# Side-chain replacements in a nanobody against ribosomal protein bL17

The target is large ribosomal subunit protein bL17 from Blochmanniella floridana.

Target sequence: MKHQKRVLKFNRSGSHRDAMVKNMMIALILNHIIKTTLSKAKILRQFIEPVITRAKINTIANRRLIFAKIRNTDSVIKLFTQIGPHFYDRPGGYTRILKCGFRKGDNAPMAYIELVDRSKLVIKS

Starting nanobody, numbered sequentially along the chain: QLQLVESGGGLVQAGGSMRLSCAASRNITDYLMGWHRQAPGKQRELVAKIYGKVTAYADSVKGRFTISRDNTKNTVYLQMNSLKVEDTAVYYCAADNFFEGGEYWGQGTQVTVSS

Backbone model:
Amino acid sequence: MKHQKRVLKFNRSGSHRDAMVKNMMIALILNHIIKTTLSKAKILRQFIEPVITRAKINTIANRRLIFAKIRNTDSVIKLFTQIGPHFYDRPGGYTRILKCGFRKGDNAPMAYIELVDRSKLVIKS
Amino acid sequence: QLQLVESGGGLVQAGGSMRLSCAASRNITDYLMGWHRQAPGKQRELVAKIYGKVTAYADSVKGRFTISRDNTKNTVYLQMNSLKVEDTAVYYCAADNFFEGGEYWGQGTQVTVSS
């Protein structure tokens, strides 16, 4: 008997994965730290670090290129005005993953992923 | 053509407070608005920026300065608290049409902090 939960967990579609990664990038950019599964944190790191590298070069072309990837105005503005300048002198390694136990129910390993030196990114409103 | 006019500058004692205003000639909702400053003999530097609820501050002013805006008045504010002699500069309002290109500057307002 097919029970979909076990069989359907092997792969996700490319567009579903792209949307999941985009949403995690937005959350990390706006909050500087998020909690997710360890596997999702590792995936997010691979996608966010090239984005931060490009955000260090604040040109109209790069603003539009990153907007095409993220499609969230507030995130893109924060990338170019705050996060990019924050990491200007750092060649890479903008995120840190901190393991934090296991999720109740399915026992998935959990982690925080955060921007390095995020205390300097305190938002005033 | 967007025009920006700063006001509210002047002389203030160290430790004091001052509020700068920047009146825009049209709606600023879609602009990344900001304040920059230029001290004598130094290059112009970013002080603060705002778009919607997203703000950014230079390290030297974090915790002391607050940028805000009132879209109904097309006005951006800079509240400056705990002023230091090092804050002495000409303060410029700027508007950045972020995705379309175009940058607009006011004429500046002098802020002088005396010890």

All structures and binding effects described here are computed predictions, and none has been measured.

## F to Y at position 99

What happens when the binder's F99, in the CDR3 loop, gains a hydroxyl group and becomes tyrosine?

Result: Predicted affinity falls, and the starting design remains the parent, the design on which the next mutant is built. F99 lies against target R63, F67 and V76, and its backbone hydrogen-bonds to R64. The mutant cannot be placed reliably on the target, so its contacts offer no explanation.

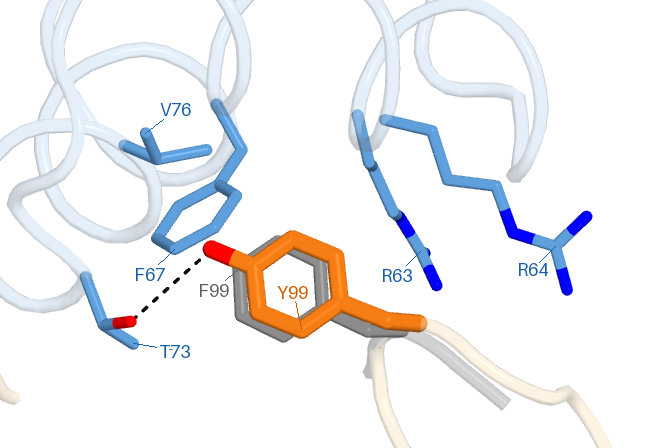
F to Y at position 99, with the old side chain gray, the new one orange, and target R63, R64, F67, T73 and V76 blue. Dashes in these pictures mark polar contacts in a single prediction; some don't hold up in repeat predictions, and the text doesn't count them.

## D to E at position 96

Does it matter if this CDR3 side chain grows by one carbon and keeps its negative charge?

Result: Predicted affinity rises, and this mutant becomes the parent. Both aspartate and glutamate form a salt bridge with target R63. The longer side chain may reach the arginine with less strain.

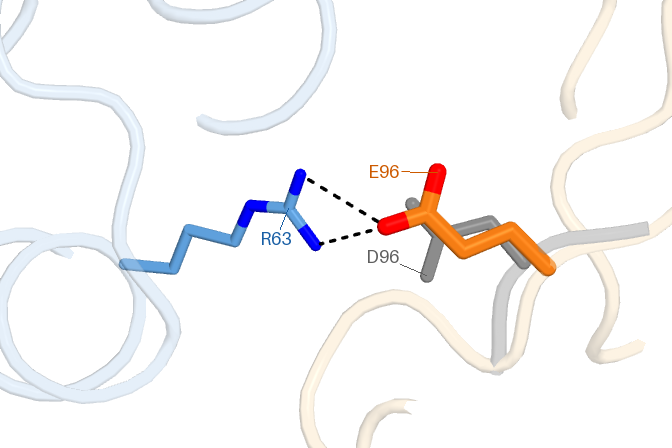
D to E at position 96, beside target R63.

## Y to R at position 51

How does the binder fare with a flexible, positive arginine in place of an aromatic ring in CDR2?

Result: The replacement lowers predicted affinity and is dropped. Y51 rests on target T73 and I77, whereas arginine keeps only I77. The pose shifts: binder F98 gains target T81, but binder V54 leaves target D74, and the salt bridges from binder E96 and E100 to target R63 and R64 break. The flat ring probably helps seat the binder.

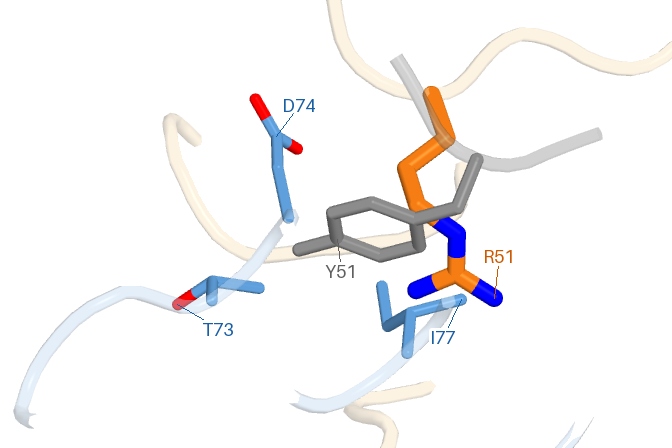
Y to R at position 51, with target T73, D74 and I77.

## I to N at position 50

What follows from exchanging a hydrophobic isoleucine in CDR2 for a polar asparagine?

Result: Predicted affinity rises, so N50 joins E96 in the parent. Neither residue is in steady contact with the target, and the contacts do not explain the gain. An indirect effect on the shape of CDR2 is possible.

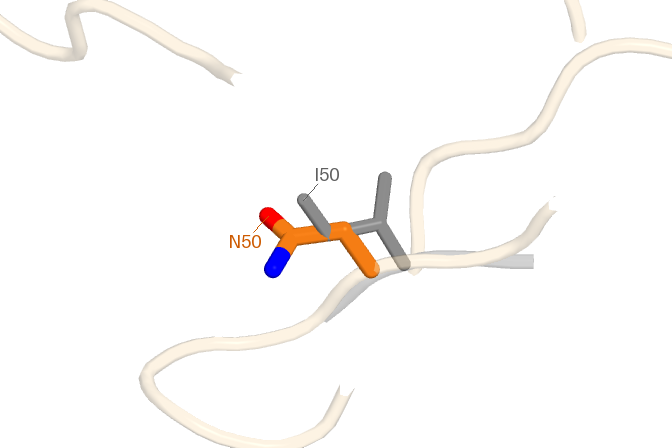
I to N at position 50, with no target residue near enough to draw.

## A to G at position 56

Glycine removes the methyl group from this CDR2 position. How does the design respond?

Result: There is a rise in predicted affinity, and G56 is carried forward. Alanine sits against target Q82 and I123, which glycine only grazes. Elsewhere, binder L46 now meets target K124, binder D59 meets target V122, and binder K62 hydrogen-bonds to the backbone of target L121. Less bulk or a freer backbone may let the target's C-terminal tail settle along the nanobody framework.

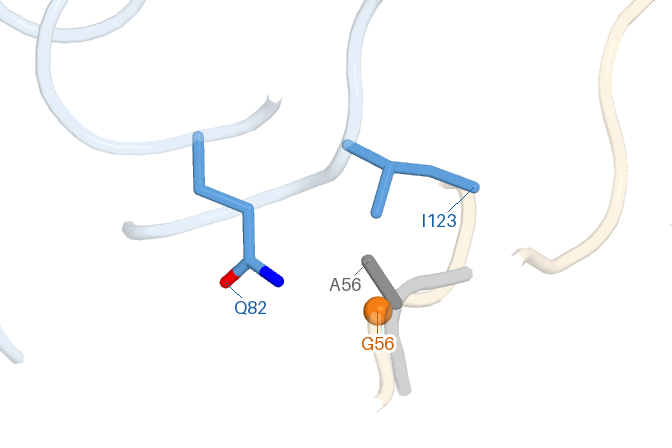
A to G at position 56, with target Q82 and I123.

## K to H at position 49

What if a long, charged lysine in CDR2 gives way to a compact, mostly neutral histidine?

Result: Predicted affinity rises, making this mutant the parent. Lysine touches only target I123. Histidine keeps that contact, adds T81 and hydrogen-bonds to Q82. Binder F98 also gains target T81, while binder L46 loses target K124. A ring that can both pack and hydrogen-bond seems well suited to this partly polar patch.

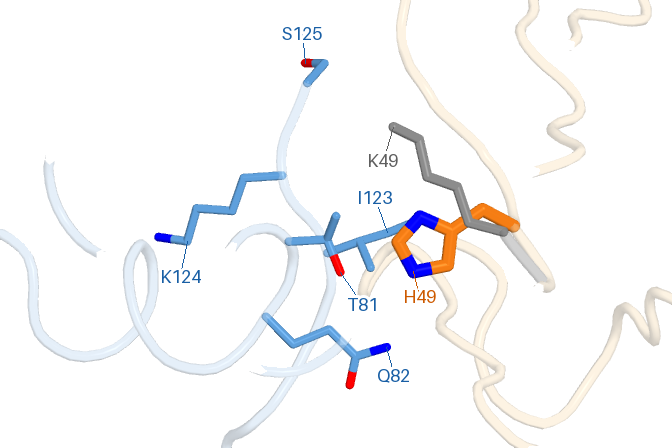
K to H at position 49, with target T81, Q82, I123, K124 and S125.

## V to Y at position 54

What does a large tyrosine do in place of a small valine in CDR2?

Result: Predicted affinity falls, and the parent keeps V54. Valine contacts target D74 and K78. Tyrosine adds I77, T81 and Q82, plus a hydrogen bond to D74, but the pose moves. Binder H49 trades its hydrogen bond with target Q82 for one to the T81 backbone, which binder G56 also bonds to.

Meanwhile, binder L32 and L46 lose target I77 and I123, respectively, and binder D59 approaches the likewise negative target D89. These wider costs appear to outweigh the local gains.

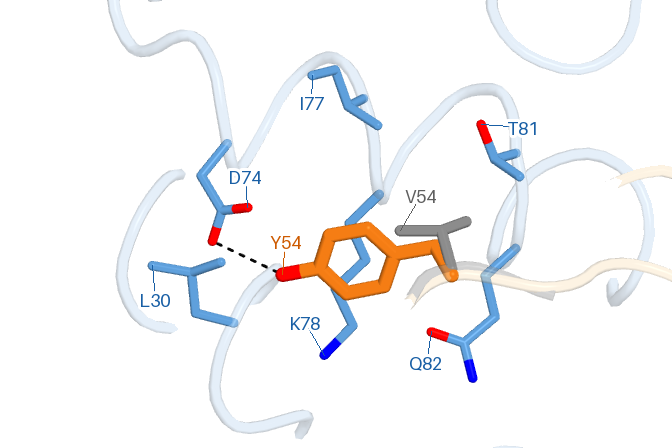
V to Y at position 54, with the old binder laid onto the new pose and target L30, D74, I77, K78, T81 and Q82 drawn.

## A to I at position 58

Does a bigger, branched hydrophobic side chain at the end of CDR2 make a difference?

Result: Predicted affinity holds about level, and A58 stays. Alanine only brushes target I123, while isoleucine packs against it. The added contact brings no clear benefit, perhaps because other binder residues already engage I123.

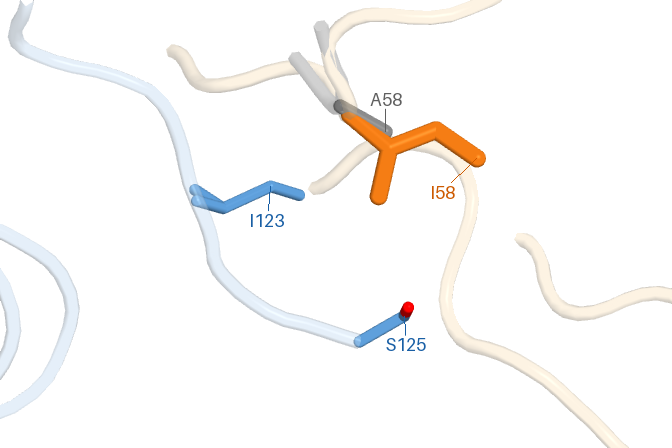
A to I at position 58, with target I123 and S125.

## F to H at position 98

How does a smaller, more polar ring compare with phenylalanine at this CDR3 position?

Result: Predicted affinity falls sharply, so the parent is unchanged. F98 packs among target R63, V76, I77, F80 and T81. Histidine retains R63 and I77, and the hydrogen bond from its backbone to R63, but loses the rest. Other contacts rearrange, with binder L46 and H49 both losing target I123. This largely hydrophobic site probably needs a broad nonpolar ring.

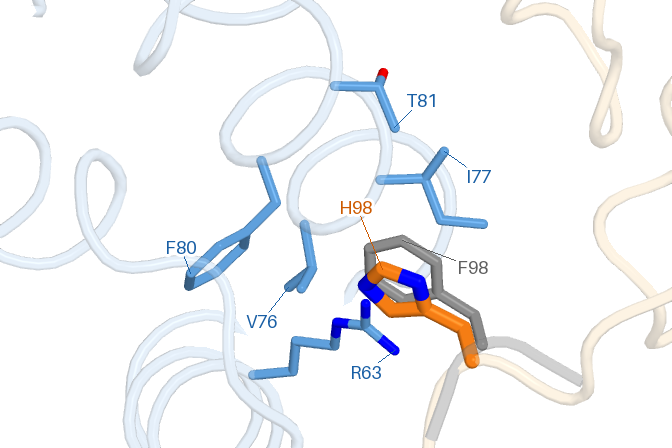
F to H at position 98, with target R63, V76, I77, F80 and T81.

## E to Y at position 100

What comes of trading a negative charge in CDR3 for an aromatic ring?

Result: Little changes in predicted affinity, and the parent keeps E100. Glutamate and tyrosine both merely skim target I60 and R64. The salt bridge that E100 makes to R64 in an earlier parent is not evident in this one, so there may be little to lose.

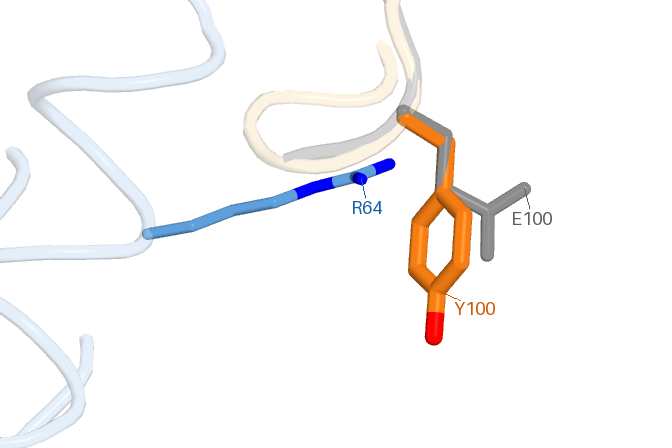
E to Y at position 100, near target R64.

## L to M at position 32

Methionine is hydrophobic like leucine, but unbranched. What is its effect in CDR1?

Result: Predicted affinity falls, and L32 is retained. Both side chains touch target I77, and in the mutant binder V54 reaches it too, so the contacts do not account for the loss. Leucine's branched, less flexible shape may simply fit better.

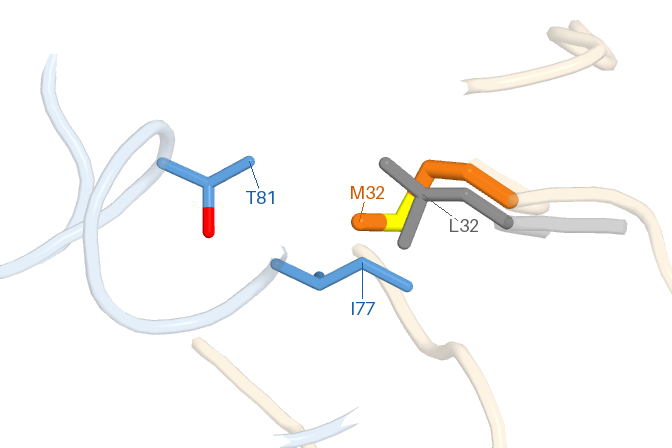
L to M at position 32, with target I77 and T81.

## F to Y at position 99 in the current parent

How does this CDR3 replacement behave in a parent carrying H49, N50, G56 and E96?

Result: Predicted affinity is essentially unchanged, and F99 stays. Either ring lies against target R63, R64, F67, T73 and V76, with a hydrogen bond from the binder backbone to R64. Tyrosine adds a hydrogen bond to T73, which may only repay the cost of taking its hydroxyl out of water. Since the same replacement sets the starting design back, its effect seems to depend on the surrounding interface.

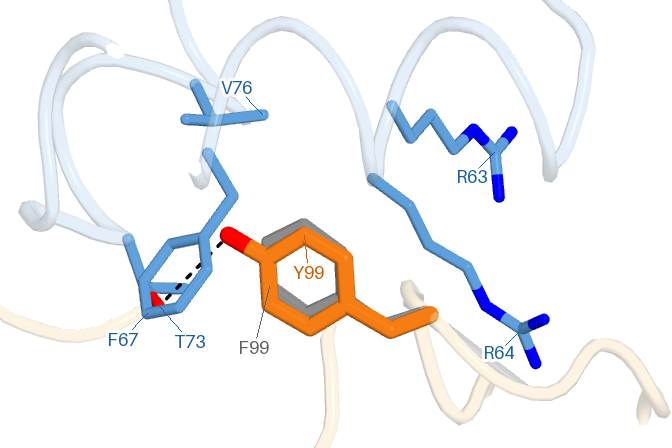
F to Y at position 99, with target R63, R64, F67, T73 and V76.

## Y to L at position 57

What happens when an aromatic CDR2 side chain becomes a smaller, aliphatic one?

Result: The mutant roughly matches the parent in predicted affinity and is not adopted. Tyrosine and leucine make the same backbone-to-backbone hydrogen bond with target I123. A contact made through the main chain can survive a change of side chain, which likely explains the tolerance.

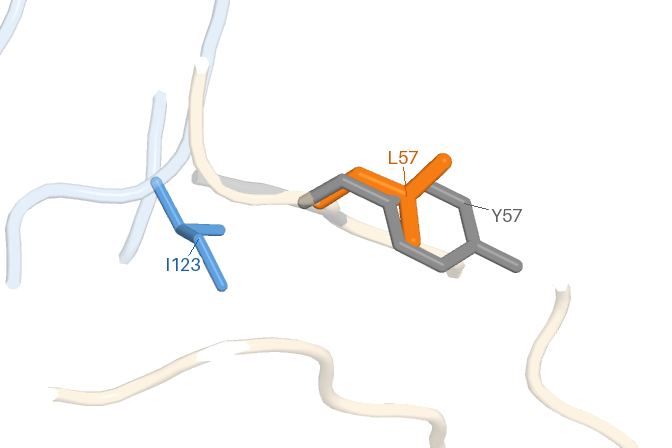
Y to L at position 57, beside target I123.

## A to K at position 58

How does the end of CDR2 respond to a long, positively charged lysine?

Result: Predicted affinity stays about the same, and the parent keeps alanine. Like alanine, lysine makes only glancing contact with target I123. Together with the isoleucine mutant, this suggests that the side chain here contributes little.

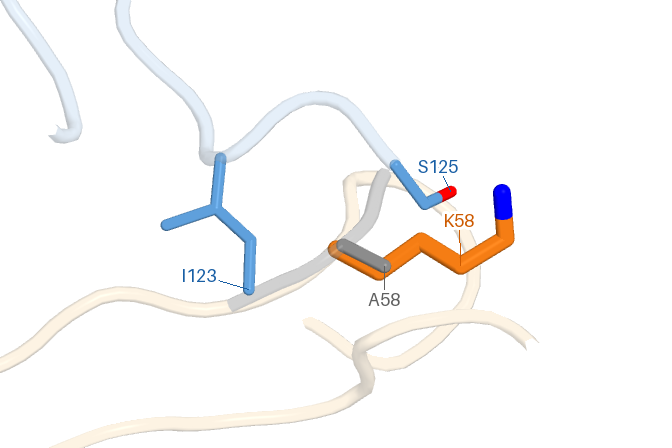
A to K at position 58, with target I123 and S125.

## F to D at position 98

What if a short, negatively charged aspartate replaces this CDR3 ring?

Result: A large fall in predicted affinity leaves the parent in place. No dependable pose emerges for the mutant, so its contacts are unknown. Although target R63 offers a positive charge nearby, aspartate presumably cannot replace the ring's packing against V76, I77 and F80, and burying a charge there would be costly.

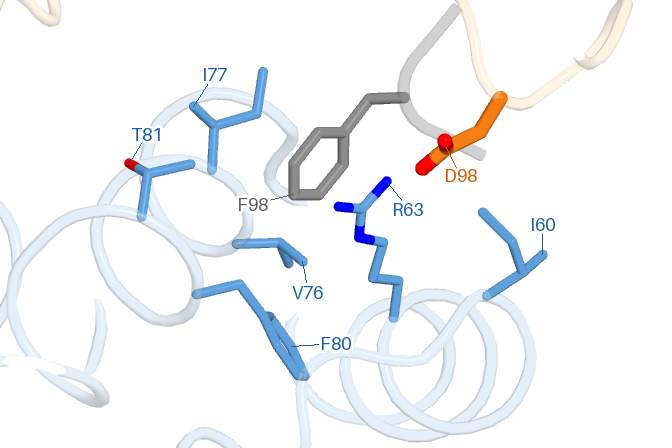
F to D at position 98, with the mutant laid onto the parent's pose and target I60, R63, V76, I77, F80 and T81 drawn.

## E to S at position 100

Does anything change when this CDR3 glutamate shrinks to a neutral serine?

Result: Predicted affinity hardly moves, and E100 remains. Serine, like glutamate, sits at the fringe of target I60 and R64, and a new contact between binder Y51 and target D74 brings no evident gain. Acidic, aromatic and small polar residues all fare alike here, as expected of a peripheral position.

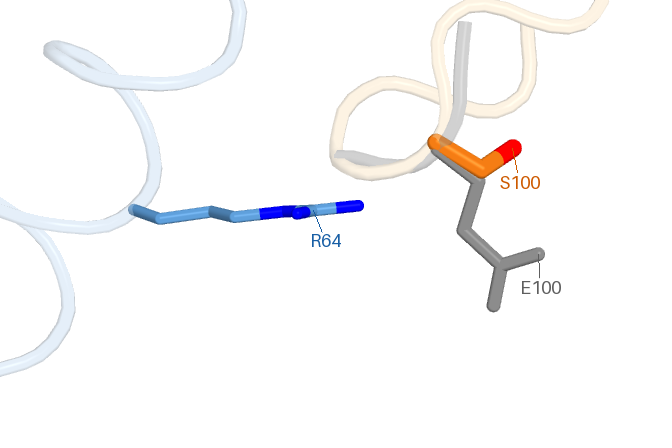
E to S at position 100, near target R64.

## F to M at position 98

Methionine keeps this CDR3 position nonpolar but has no ring. How does it compare?

Result: Predicted affinity falls, though less than with histidine or aspartate, and F98 is kept. Methionine preserves the backbone hydrogen bond to target R63 and the packing with R63 and I77, but gives up V76, F80 and T81. Target I77 also loses binder L32 and gains binder V54. Histidine loses the same direct contacts and does worse, which suggests that both nonpolar character and shape count.

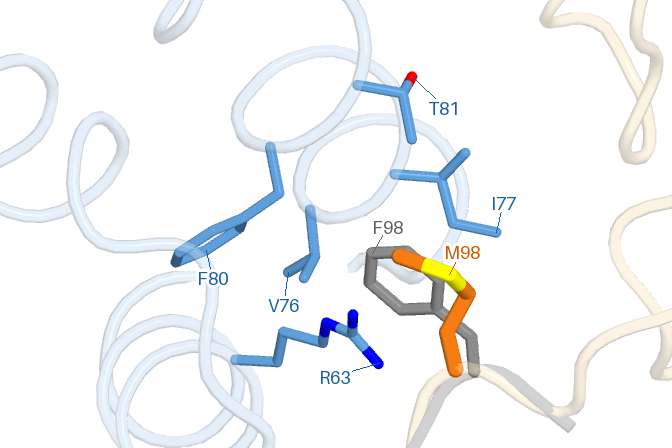
F to M at position 98, with target R63, V76, I77, F80 and T81.

## F to D at position 99

What does aspartate do in place of the neighbouring CDR3 phenylalanine?

Result: Predicted affinity falls steeply, and the parent stands. F99 lies against target R63, R64, F67, T73 and V76, while the mutant's placement is too uncertain to assign contacts. The likely cause is the loss of a broad packing surface, for which a negative charge near the arginines does not seem to compensate.

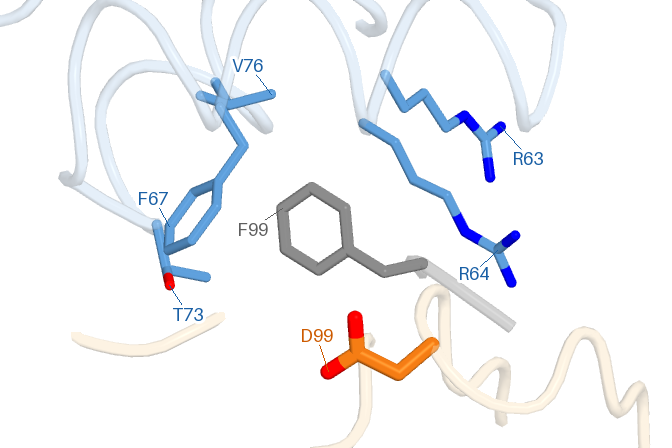
F to D at position 99, with the mutant laid onto the parent's pose and target R63, R64, F67, T73 and V76 drawn.

## The final design

The best design combines K to H at position 49, I to N at position 50, A to G at position 56 and D to E at position 96. Its predicted affinity is far above that of the start, and its interface is modelled with confidence.

Final sequence: QLQLVESGGGLVQAGGSMRLSCAASRNITDYLMGWHRQAPGKQRELVAHNYGKVTGYADSVKGRFTISRDNTKNTVYLQMNSLKVEDTAVYYCAAENFFEGGEYWGQGTQVTVSS

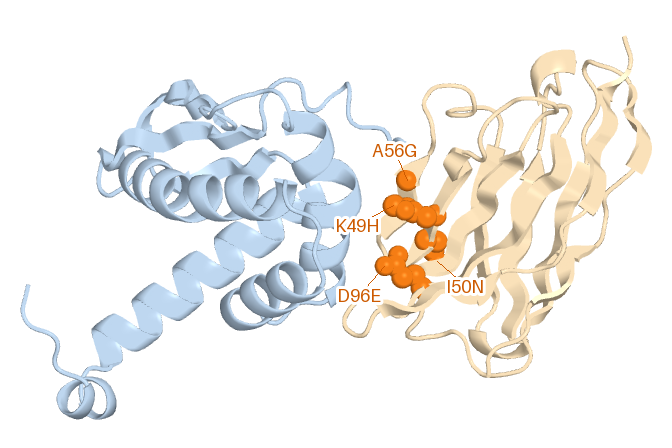
The whole final complex, with the target pale blue, the binder pale orange and the side chains that differ from the start as orange spheres.

## What this target wants from a binder

The predictions favor large aromatic rings in CDR3 against the target's helices. Binder position 98 does best with phenylalanine, which reaches target V76, I77, F80 and T81. Position 99 favors phenylalanine against target F67 and V76, with tyrosine tolerated in the improved background. Nearby, glutamate is preferred to aspartate at binder position 96 for the salt bridge to target R63.

In the other binder loops, the predictions favor L32 and Y51 against target I77, a compact V54 beside target D74 and K78, and H49 hydrogen-bonding to target Q82. Binder G56 and N50 also help, probably indirectly. The target's tail is held partly by the framework and by the backbone of binder position 57, and the side chains at 57, 58 and 100 tolerate the replacements tried.

The changes to avoid, by these predictions, are aspartate at binder position 98 or 99, histidine or methionine at 98, methionine at 32, and the replacements that shift the pose, arginine at 51 and tyrosine at 54.